Student: What stands out at this site is a glutamate on the target, the second of two in a row near the start of a helix, because two residues of one antibody loop reach for it. The target is a putative type I site-specific deoxyribonuclease of the HsdR family, from Bacillaceae, and the chain shown may be only one domain of it.
Target: MIPNRLQYPFYQLFQQLLPDEEHKDAIDALTHLVTDIIAEESLAIDWVNKEDVKREMRKKIKKQLRASIIPKDQLESVTQQIMSLAMVHYKR
Starting antibody, VH and VL: VH: QVQLVQSGAEVKKPGASVKVSCKASGYTSTRYIIHWVRQAPGQGLEWMGEIRAYNGDTNYNEKFKSRVTMTRDTSTSTVYMELSSLRSEDTAVYYCARFLGGIGHDLWGQGTTVTVSS VL: DIQMTQSPSSLSASVGDRVTITCRASQGIDFFLAWYQQKPGKAPKLLIYSNDRLQTGVPSRFSGSGSGTDFTFTISSLQPEDIATYYCQQRYDYPLTFGQGTKLEIK

Structure prediction before any mutation:
């Protein structure tokens, strides 16, 4: 994929986690996965200050990552990094 | 070019076991999840379970959990699905498919026909 | 388990017709729904993922819409090569489940 401006930080995160060229398709899939969830959940006005919205976003992201190739022992830390990027780049 | 190539057709008697192989070519496959889906003649698609080639972790549909075992051989980029205590209703085409989280089953093997008859 | 119910089970249409197939989930699945095409004797082929995203290489006459529990698959102008059985499939929760299929034939 060619990531757009909002996708690029997440694309970079997954490149760092999965550095081998053979993971290109997985990186693309994970980028679409998290940015689609974030785009939908961040539609709420001022969502970065709403704990129920952040909790639901985190829950959906982690549930989907658990079904992905992300190692189980990295799920919590990767989810937190994704949430931090979302609060910076998808602020409304 | 990435492909999933499955082992050939099998004819089995009730009570036997079958072990179907699924070899990934064009990549190592250790970092992907392989799903197994079956289709009885004239019927729809039924998800049997998944195996993570990276660490061997499995998740089975409860319907098959007592009879199915999925394994992998990382040195040959091959996963296996074994179904035991076969019955006539297990007659089906068995597919392996790559599952990409966020997308789905974007790459399928050619299918393996298993016929269970006396 | 999340049940996926397709409608209709079969249909006949003419080349050039607009074809619509529906899929209903027994509980909310957000946008985690895919559509697969299966031609006789072949493995399924992914057409649409995440409700409305077109898989690479799939013609633009195929589309998906909906959300939550009610989803629609559309072929805008039916072509002869679109004769197949179509399946919806949810990836919201385990076990993954497919609809029962819709067989599409040419009149």
């Amino acid at each position: 994929m060619i990531p757009n401006r909002l996708q690029y930080p997440f694309y970079q995160l997954f490149q760092q986690l999965l550095p081998d060229e053979e993971h290109k398709d997985a990186i693309d899939a994970l980028t679409h996965l998290v940015t689609d969830i974030i785009a939908e959940e961040s539609l709420a006005i001022d969502w970065v200050n709403k704990e129920d919205v952040k909790r639901e976003m985190r829950k959906k992201i982690k549930k989907q990552l658990r079904a992905s190739i992300i190692p189980k022992d990295q799920l919590e830390s990767v989810t937190q990094q994704i949430m931090s990027l979302a609060m910076v780049h998808y602020k409304r | 070019q990435v492909q999933l190539v499955q082992s050939g057709a099998e004819v089995k008697k009730p009570g036997a076991s079958v072990k179907v192989s699924c070899k990934a070519s064009g990549y190592t496959s250790t970092r992907y999840i392989i799903h197994w889906v079956r289709q009885a003649p004239g019927q729809g698609l039924e998800w049997m379970g998944e195996i993570r080639a990276y660490n061997g972790d499995t998740n089975y549909n409860e319907k098959f959990k007592s009879r199915v075992t999925m394994t992998r051989d990382t040195s040959t980029s091959t996963v296996y699905m074994e179904l035991s205590s076969l019955r006539s209703e297990d007659t089906a085409v068995y597919y392996c498919a790559r599952f990409l989280g966020g997308i789905g089953h974007d790459l399928w093997g050619q299918g393996t026909t298993v016929t269970v008859s006396s | 388990d999340i049940q996926m119910t397709q409608s209709p089970s079969s249909l006949s249409a003419s080349v050039g017709d607009r074809v619509t197939i529906t899929c209903r989930a027994s509980q909310g699945i957000d946008f985690f729904l895919a559509w697969y095409q299966q031609k006789p004797g072949k493995a399924p082929k992914l057409l649409i993922y995440s409700n409305d995203r077109l898989q690479t290489g799939v013609p633009s006459r195929f589309s998906g819409s909906g959300s939550g529990t009610d989803f629609t698959f559309t072929i805008s102008s039916l072509q002869p090569e679109d004769i197949a059985t179509y399946y919806c499939q949810q990836r919201y929760d385990y076990p993954l489940t497919f609809g029962q299929g819709t067989k599409l034939e040419i009149k």
What holds the two together?

Tutor: That glutamate is E22, and VH T28 and Y32 both hydrogen-bond to it. Beside it, VH R98 forms a salt bridge with the target's D25, while VL F31 and F32 pack around I37. Numbering simply runs along each chain. The structures are modelled, and every effect on binding described here comes from a computed interface score, not from an experiment. A variant's mutations are carried forward only if it outranks the parent sequence.

Student: Take four mutations together: VH F99Y and I103P in CDR-H3, VL F32M in CDR-L1 and VL Y49R in the framework. How does that variant do?

Tutor: It is predicted to be neutral, so the parent sequence stays. VL F32 packs on the target's I37 and Q64; M32 keeps both and adds L33, plausibly because it is nonpolar too. VH Y99 packs on A67 and S68, where F99 only grazes A67, but P103 gives up I103's contact with A29. R49 stays as marginal as Y49. Gains and losses may cancel, though four changes at once can't be separated.

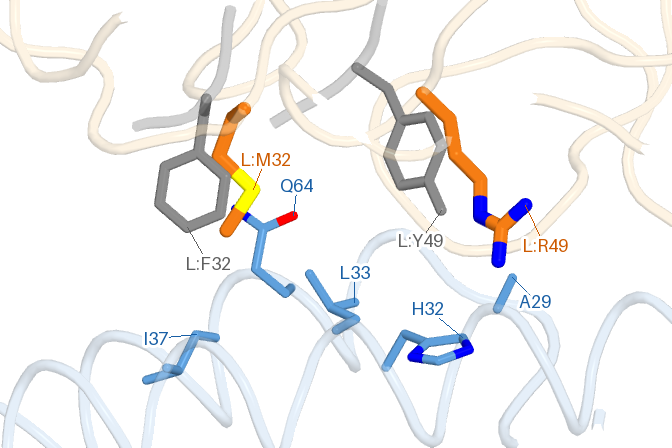
VL F32M and Y49R near target residues A29, H32, L33, I37 and Q64, with the old side chains gray, the new ones orange and the target blue. Only one of the repeated predictions is pictured each time, with dashes for its possible hydrogen bonds; the text counts only contacts that most of the models share.

Student: Now VH Y32L in CDR-H1 with VH L100R in CDR-H3?

Tutor: The modelled interface deteriorates badly. Y32 hydrogen-bonds to the backbone of E22, and L100 packs on D25 and A29. Leucine has no side-chain group for a hydrogen bond, which may be part of the trouble. The model finds no reliable placement for this variant, so its new contacts are unknown, and the two mutations share the blame.

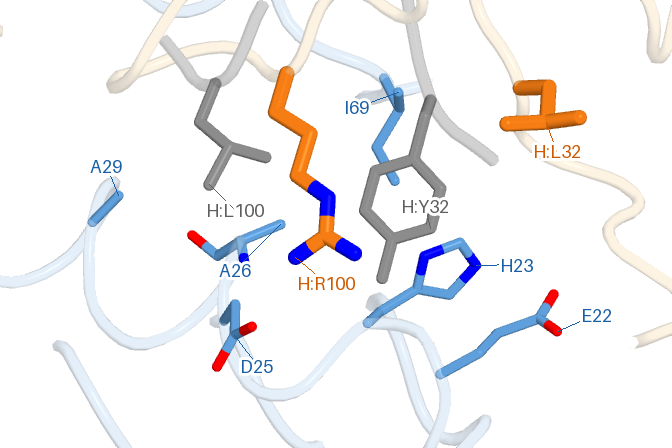
VH Y32L and L100R near target residues E22, H23, D25, A26, A29 and I69.

Student: What about VH F99V and G102M in CDR-H3, with VL F32Y in CDR-L1 and Y92R in CDR-L3?

Tutor: This variant is predicted to bind far more weakly, again without a pose to trust. In the parent sequence, F99, G102 and Y92 touch the target only lightly; F32 is the one with firm packing, on I37 and Q64. Arginine at 92 would bring positive charge near K63, a likely repulsion, but nothing here isolates it from the other three.

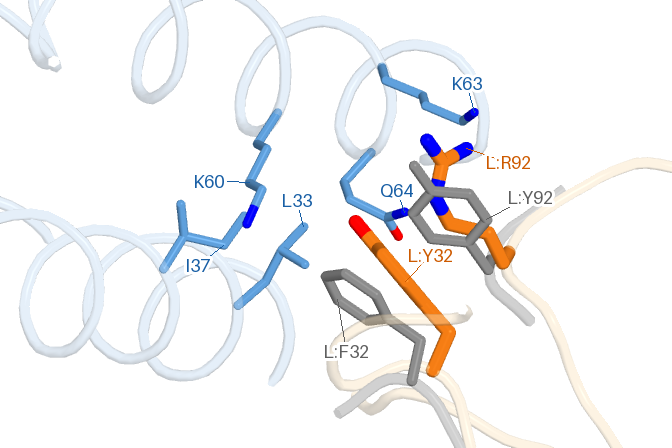
VL F32Y and Y92R laid onto the earlier design's pose, near target residues L33, I37, K60, K63 and Q64.

Student: A smaller pair: VH G102S in CDR-H3 and VL S50T in CDR-L2?

Tutor: It is computed to be unfavorable, a plain loss rather than a collapse. S102 gains a hydrogen bond to Q64, and T50 grazes D36 just as S50 does. Elsewhere, however, VH R98 loses its salt bridge with D25 and VL R91 its hydrogen bond to Q64. The lost charge pair plausibly outweighs the new hydrogen bond, whichever mutation causes it.

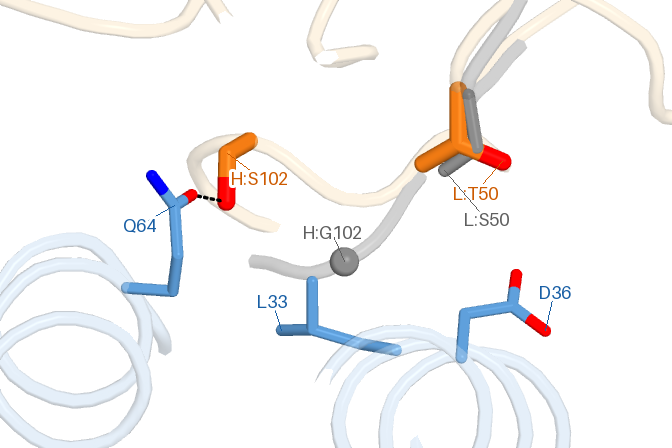
VH G102S and VL S50T near target residues L33, D36 and Q64, with the old binder laid onto the new pose.

Student: And a single mutation, VH I103T in CDR-H3?

Tutor: It is predicted to be strongly deleterious, and here one mutation carries the whole effect. I103 packs on A29, and threonine is more polar. Yet losing that contact can't be the full story, because P103 loses it too in the first, neutral variant. With no dependable pose for T103, the cause stays open.

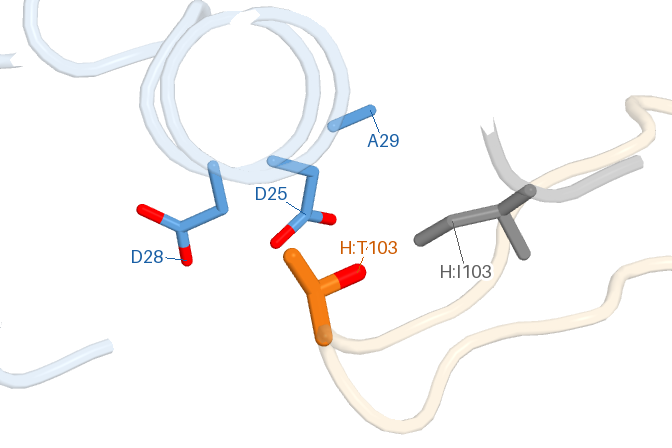
VH I103T laid onto the earlier design's pose, near target residues D25, D28 and A29.

Student: Another single one: VL F32K in CDR-L1?

Tutor: The modelled interface deteriorates sharply, and K32 is solely responsible. F32 sits against I37 and Q64, with L33 close by. A charged side chain is a poor match for that largely nonpolar spot, which probably explains the result, although the variant's own placement is uncertain.

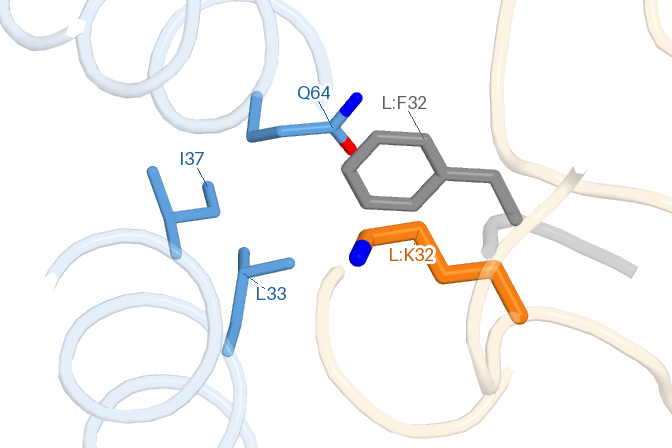
VL F32K near target residues L33, I37 and Q64.

Student: Next, four together: VH R31F in CDR-H1, VH R98G and L100I in CDR-H3, and VL F31Y in CDR-L1?

Tutor: That combination is computed to be highly unfavorable. R98 is the parent's partner for D25, and glycine has no side chain to form a salt bridge, so a key charge pair must go. R31 packs on H23, L100 on D25 and A29, and VL F31 on D36, I37 and E40. Those three are altered as well, and no trustworthy pose shows what replaces them.

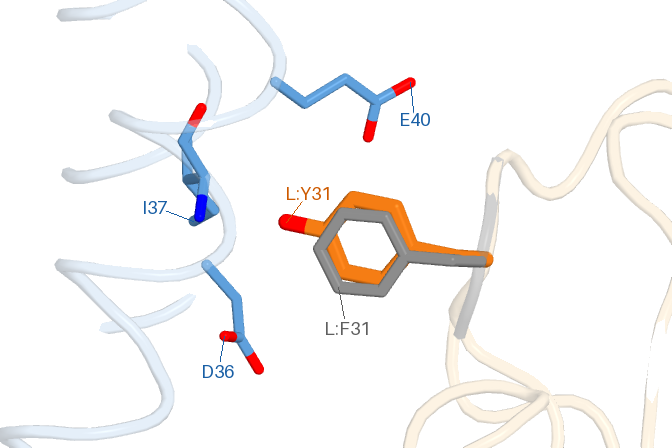
VL F31Y laid onto the earlier design's pose, near target residues D36, I37 and E40.

Student: Suppose VH R31F and R98G come instead with VH G102S and VL Y49F?

Tutor: This one, too, is predicted to bind far more weakly. The D25 salt bridge is again impossible through residue 98, the likeliest reason both variants fail. But R31F is also in both, so the pair can't be split. G102 and Y49 make only light contact in the parent sequence, and the variant's pose is unreliable.

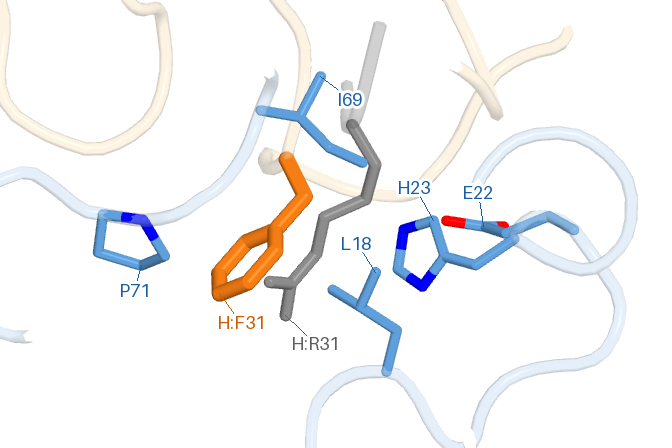
VH R31F near target residues L18, E22, H23, I69 and P71.

Student: VH T28N and Y32K in CDR-H1, VH I103F in CDR-H3 and VL F31Y in CDR-L1?

Tutor: It is predicted to be severely deleterious. T28 and Y32 are the two residues that hydrogen-bond to E22, and both change at once, so that anchor may well be disturbed. I103 and VL F31 change too, giving up known packing on A29 and around I37 for something the model can't place with confidence. No single mutation can be blamed.

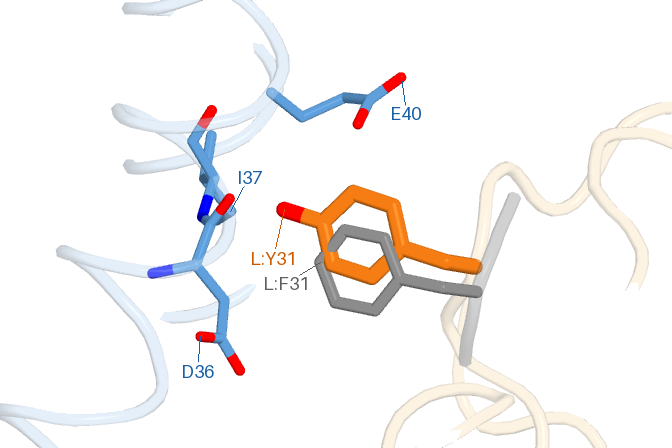
VL F31Y near target residues D36, I37 and E40.

Student: How about VH R31H in CDR-H1, VH R52D in CDR-H2, VL D30I in CDR-L1 and VL Y94L in CDR-L3?

Tutor: The modelled interface falls apart. R52 hydrogen-bonds to the backbone of R66 and S68, and VL D30 makes a salt bridge with K60. Isoleucine can't carry that charge, and an aspartate at 52 would sit near R66 with its character reversed, so polar contacts are probably lost on both chains. Y94 only brushes A67. The share of each mutation is unknown.

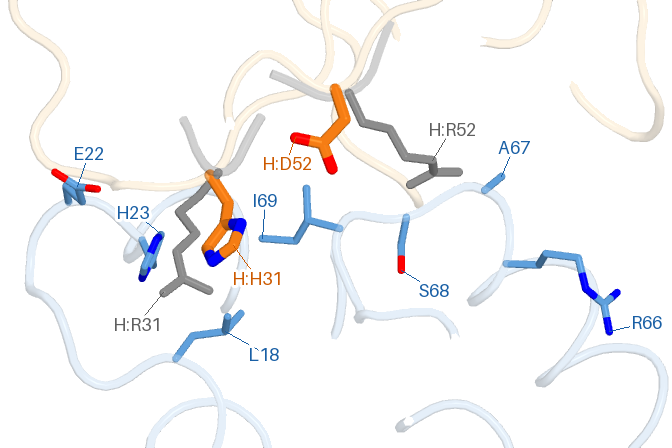
VH R31H and R52D laid onto the earlier design's pose, near target residues L18, E22, H23, R66, A67, S68 and I69.

Student: VH T28L in CDR-H1, VH G102Y in CDR-H3, and VL D30Y and F31L in CDR-L1?

Tutor: Computed to be very unfavorable. T28 loses the side-chain group that hydrogen-bonds to E22, and D30 the charge that pairs with K60. G102 lies close to A29 and L33, so a bulky tyrosine may also crowd the helix. All of these are plausible contributors, and without a confident pose they can't be ranked.

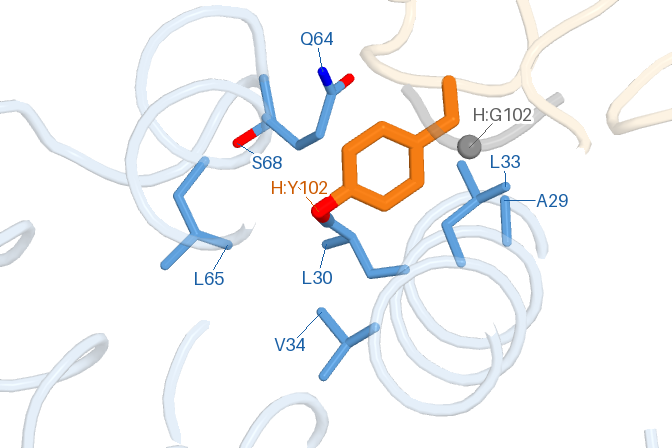
VH G102Y near target residues A29, L30, L33, V34, Q64, L65 and S68.

Student: And VH D57E in CDR-H2, VH G101P in CDR-H3, VL F32Y in CDR-L1 and VL Y92D in CDR-L3?

Tutor: It is predicted to bind much more weakly. D57E keeps the negative charge that pairs with K72, and D92 would put an acid near K63, so charge alone doesn't account for the loss. G101P, which may stiffen the loop, and F32Y, which adds a polar group beside I37, are possible culprits. The uncertain pose settles nothing.

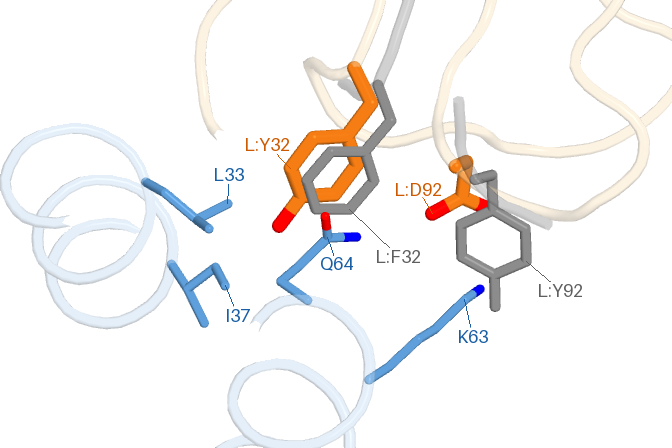
VL F32Y and Y92D near target residues L33, I37, K63 and Q64.

Student: VH R52K in CDR-H2 with VL R91A in CDR-L3?

Tutor: Essentially no change: the variant is predicted to be neutral, and the parent sequence stands. K52 still hydrogen-bonds to the backbone of R66, though no longer to S68, probably because lysine is also long and positively charged. A91 loses R91's hydrogen bond to Q64. Meanwhile VH Y27 packs on E22 and Y54 on P71, which may compensate.

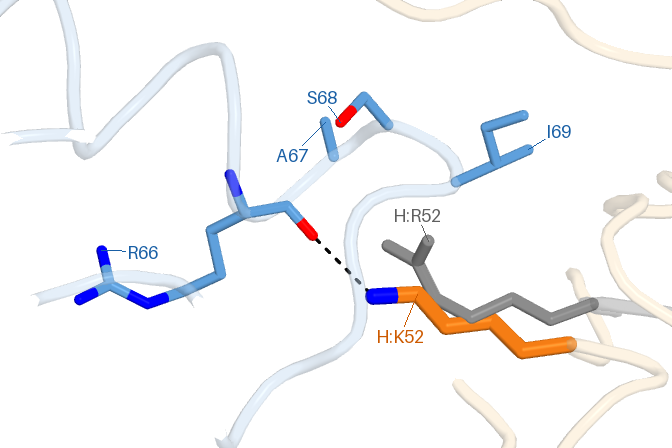
VH R52K near target residues R66, A67, S68 and I69.

Student: A single mutation in CDR-H3, VH G101A?

Tutor: The modelled interface improves greatly, and A101 alone earns the credit. G101 merely skims A29, L30 and L33, whereas A101 packs on S68. VH R98 now packs on D25 and VL Y92 on K63, while R91 loses its hydrogen bond to Q64. A small methyl group probably fills space without crowding. G101A is carried forward into a new parent sequence.

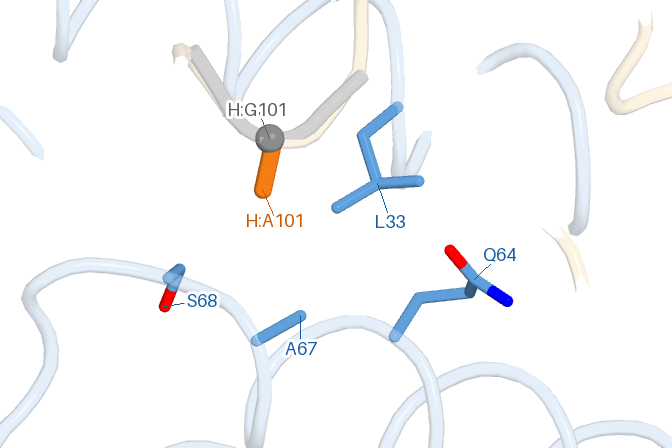
VH G101A near target residues L33, Q64, A67 and S68.

Student: On that parent, VH Y27K and R31K, both in or beside CDR-H1?

Tutor: The pair is predicted to be beneficial, by a clear margin. The contacts hardly explain it: K27 grazes E22 as Y27 does, and K31 packs on H23 as R31 does. Both lysines place positive charge near acidic E22, which may help, but the pair can't be divided. Both join the parent sequence.

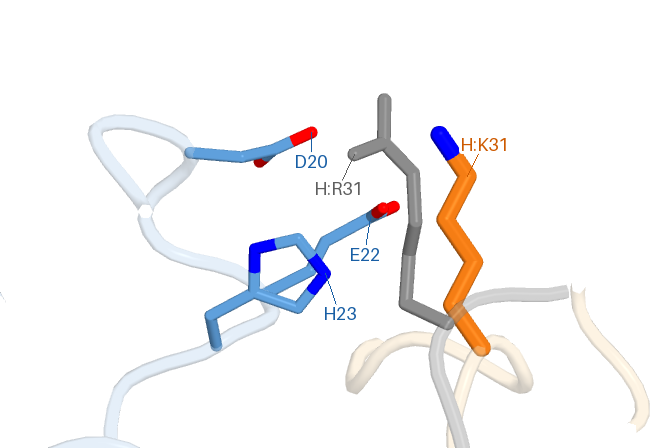
VH R31K near target residues D20, E22 and H23.

Student: Then VH K27I in CDR-H1, VH Y54S in CDR-H2, VH I103K in CDR-H3 and VL Y94P in CDR-L3?

Tutor: This variant is predicted to bind more tightly, again clearly, and all four mutations are kept. The direct changes look like losses: S54 drops Y54's packing and hydrogen bond at I69, K103 only grazes A29, and P94 touches nothing steadily. I27 skims E22 as K27 did. Elsewhere, T28 gains hydrogen bonds to E22 through both backbone and side chain, and K31 packs on D20. Those gains may outweigh the losses, but no mutation can be singled out.

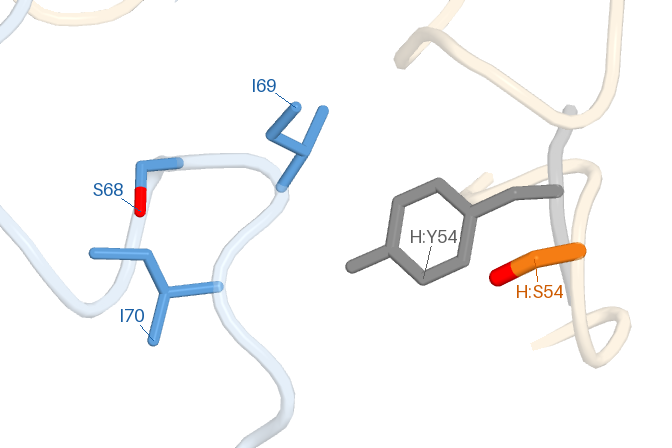
VH Y54S near target residues S68, I69 and I70.

Student: From there, VL F32L alone, in CDR-L1?

Tutor: Its predicted effect is neutral, so F32 remains. Phenylalanine packs on L33, I37 and Q64; leucine packs firmly only on Q64. Despite the thinner contact, leucine is still nonpolar, which may be why it is tolerated where lysine is not.

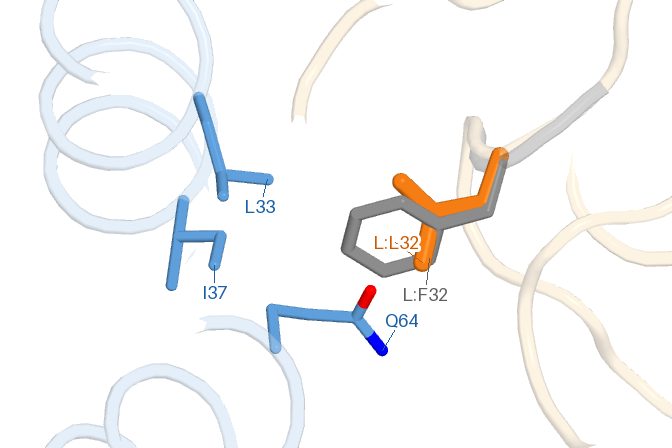
VL F32L near target residues L33, I37 and Q64.

Student: The same VL F32L, now with VH T30N in CDR-H1?

Tutor: The modelled interface neither improves nor deteriorates noticeably, and the parent sequence holds. Neither T30 nor N30 has a steady contact with the target. Nearby, S29 gains hydrogen bonds to E22, while K31 loses its salt bridge with D20, a trade that may leave the balance level.

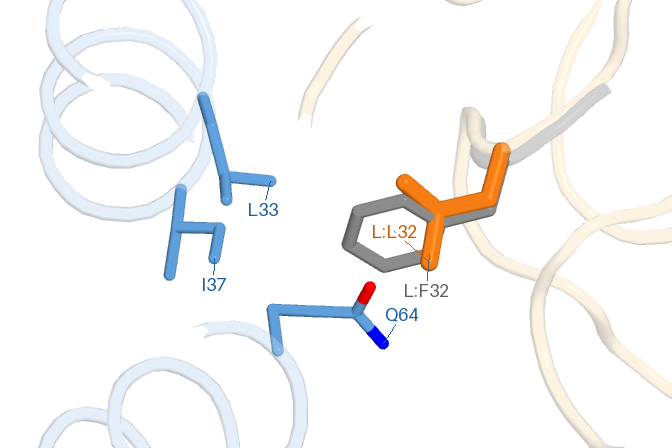
VL F32L, from the variant that also carries VH T30N, near target residues L33, I37 and Q64.

Student: Which sequence comes out best, then, and what does this target want from a binder?

Tutor: The best is the parent sequence that holds through those last two comparisons. It carries VH Y27I, R31K, Y54S, G101A and I103K with VL Y94P, and is predicted to bind far more tightly than the start.
Final antibody, VH and VL: VH: QVQLVQSGAEVKKPGASVKVSCKASGITSTKYIIHWVRQAPGQGLEWMGEIRASNGDTNYNEKFKSRVTMTRDTSTSTVYMELSSLRSEDTAVYYCARFLAGKGHDLWGQGTTVTVSS VL: DIQMTQSPSSLSASVGDRVTITCRASQGIDFFLAWYQQKPGKAPKLLIYSNDRLQTGVPSRFSGSGSGTDFTFTISSLQPEDIATYYCQQRYDPPLTFGQGTKLEIK

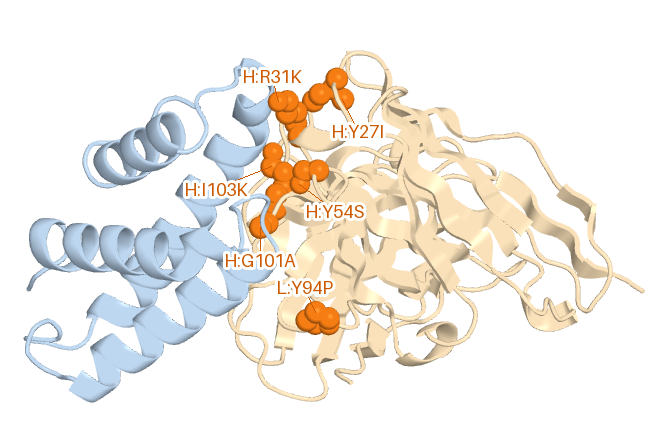
The whole final complex, with the target pale blue, the binder pale orange and the side chains that differ from the start shown as orange spheres.

Student: And the lessons, position by position?

Tutor: Around E22, the predictions favor hydrogen-bonding side chains at VH T28 and Y32, and a lysine at 31, which in the final model also forms a salt bridge with D20. VH R98 supplies positive charge for D25. Every variant that removes it fares far worse, though always in company. L100 adds nonpolar packing on D25, A26 and A29.

At VH 101 the target wants something small: alanine is the clearest gain, while proline appears only in a failed combination. Larger side chains at G102 also appear only in losing combinations, so leaving it alone is the cautious choice. A long, positive residue suits VH 52, which reaches the backbone around S68.

The target's lysines call for acids: VH D57 for K72, VL D30 for K60 and VL D93 for K63. VL R53 answers D36. VL F31 packs on D36, I37 and E40, and no replacement tried there does well, though none is tested alone. VL 32 should be nonpolar: phenylalanine and leucine score alike, lysine fails by itself, and tyrosine fails only alongside other mutations.

Avoid threonine at VH 103 in the starting background, even though the reason is unclear. Watch for like charges as well: in the final model VH D106 lies close to D25, and VL D30 close to E40. Those spots may leave room for improvement, but no variant here tests VH D106, and the two that replace VL D30 do badly in mixed company.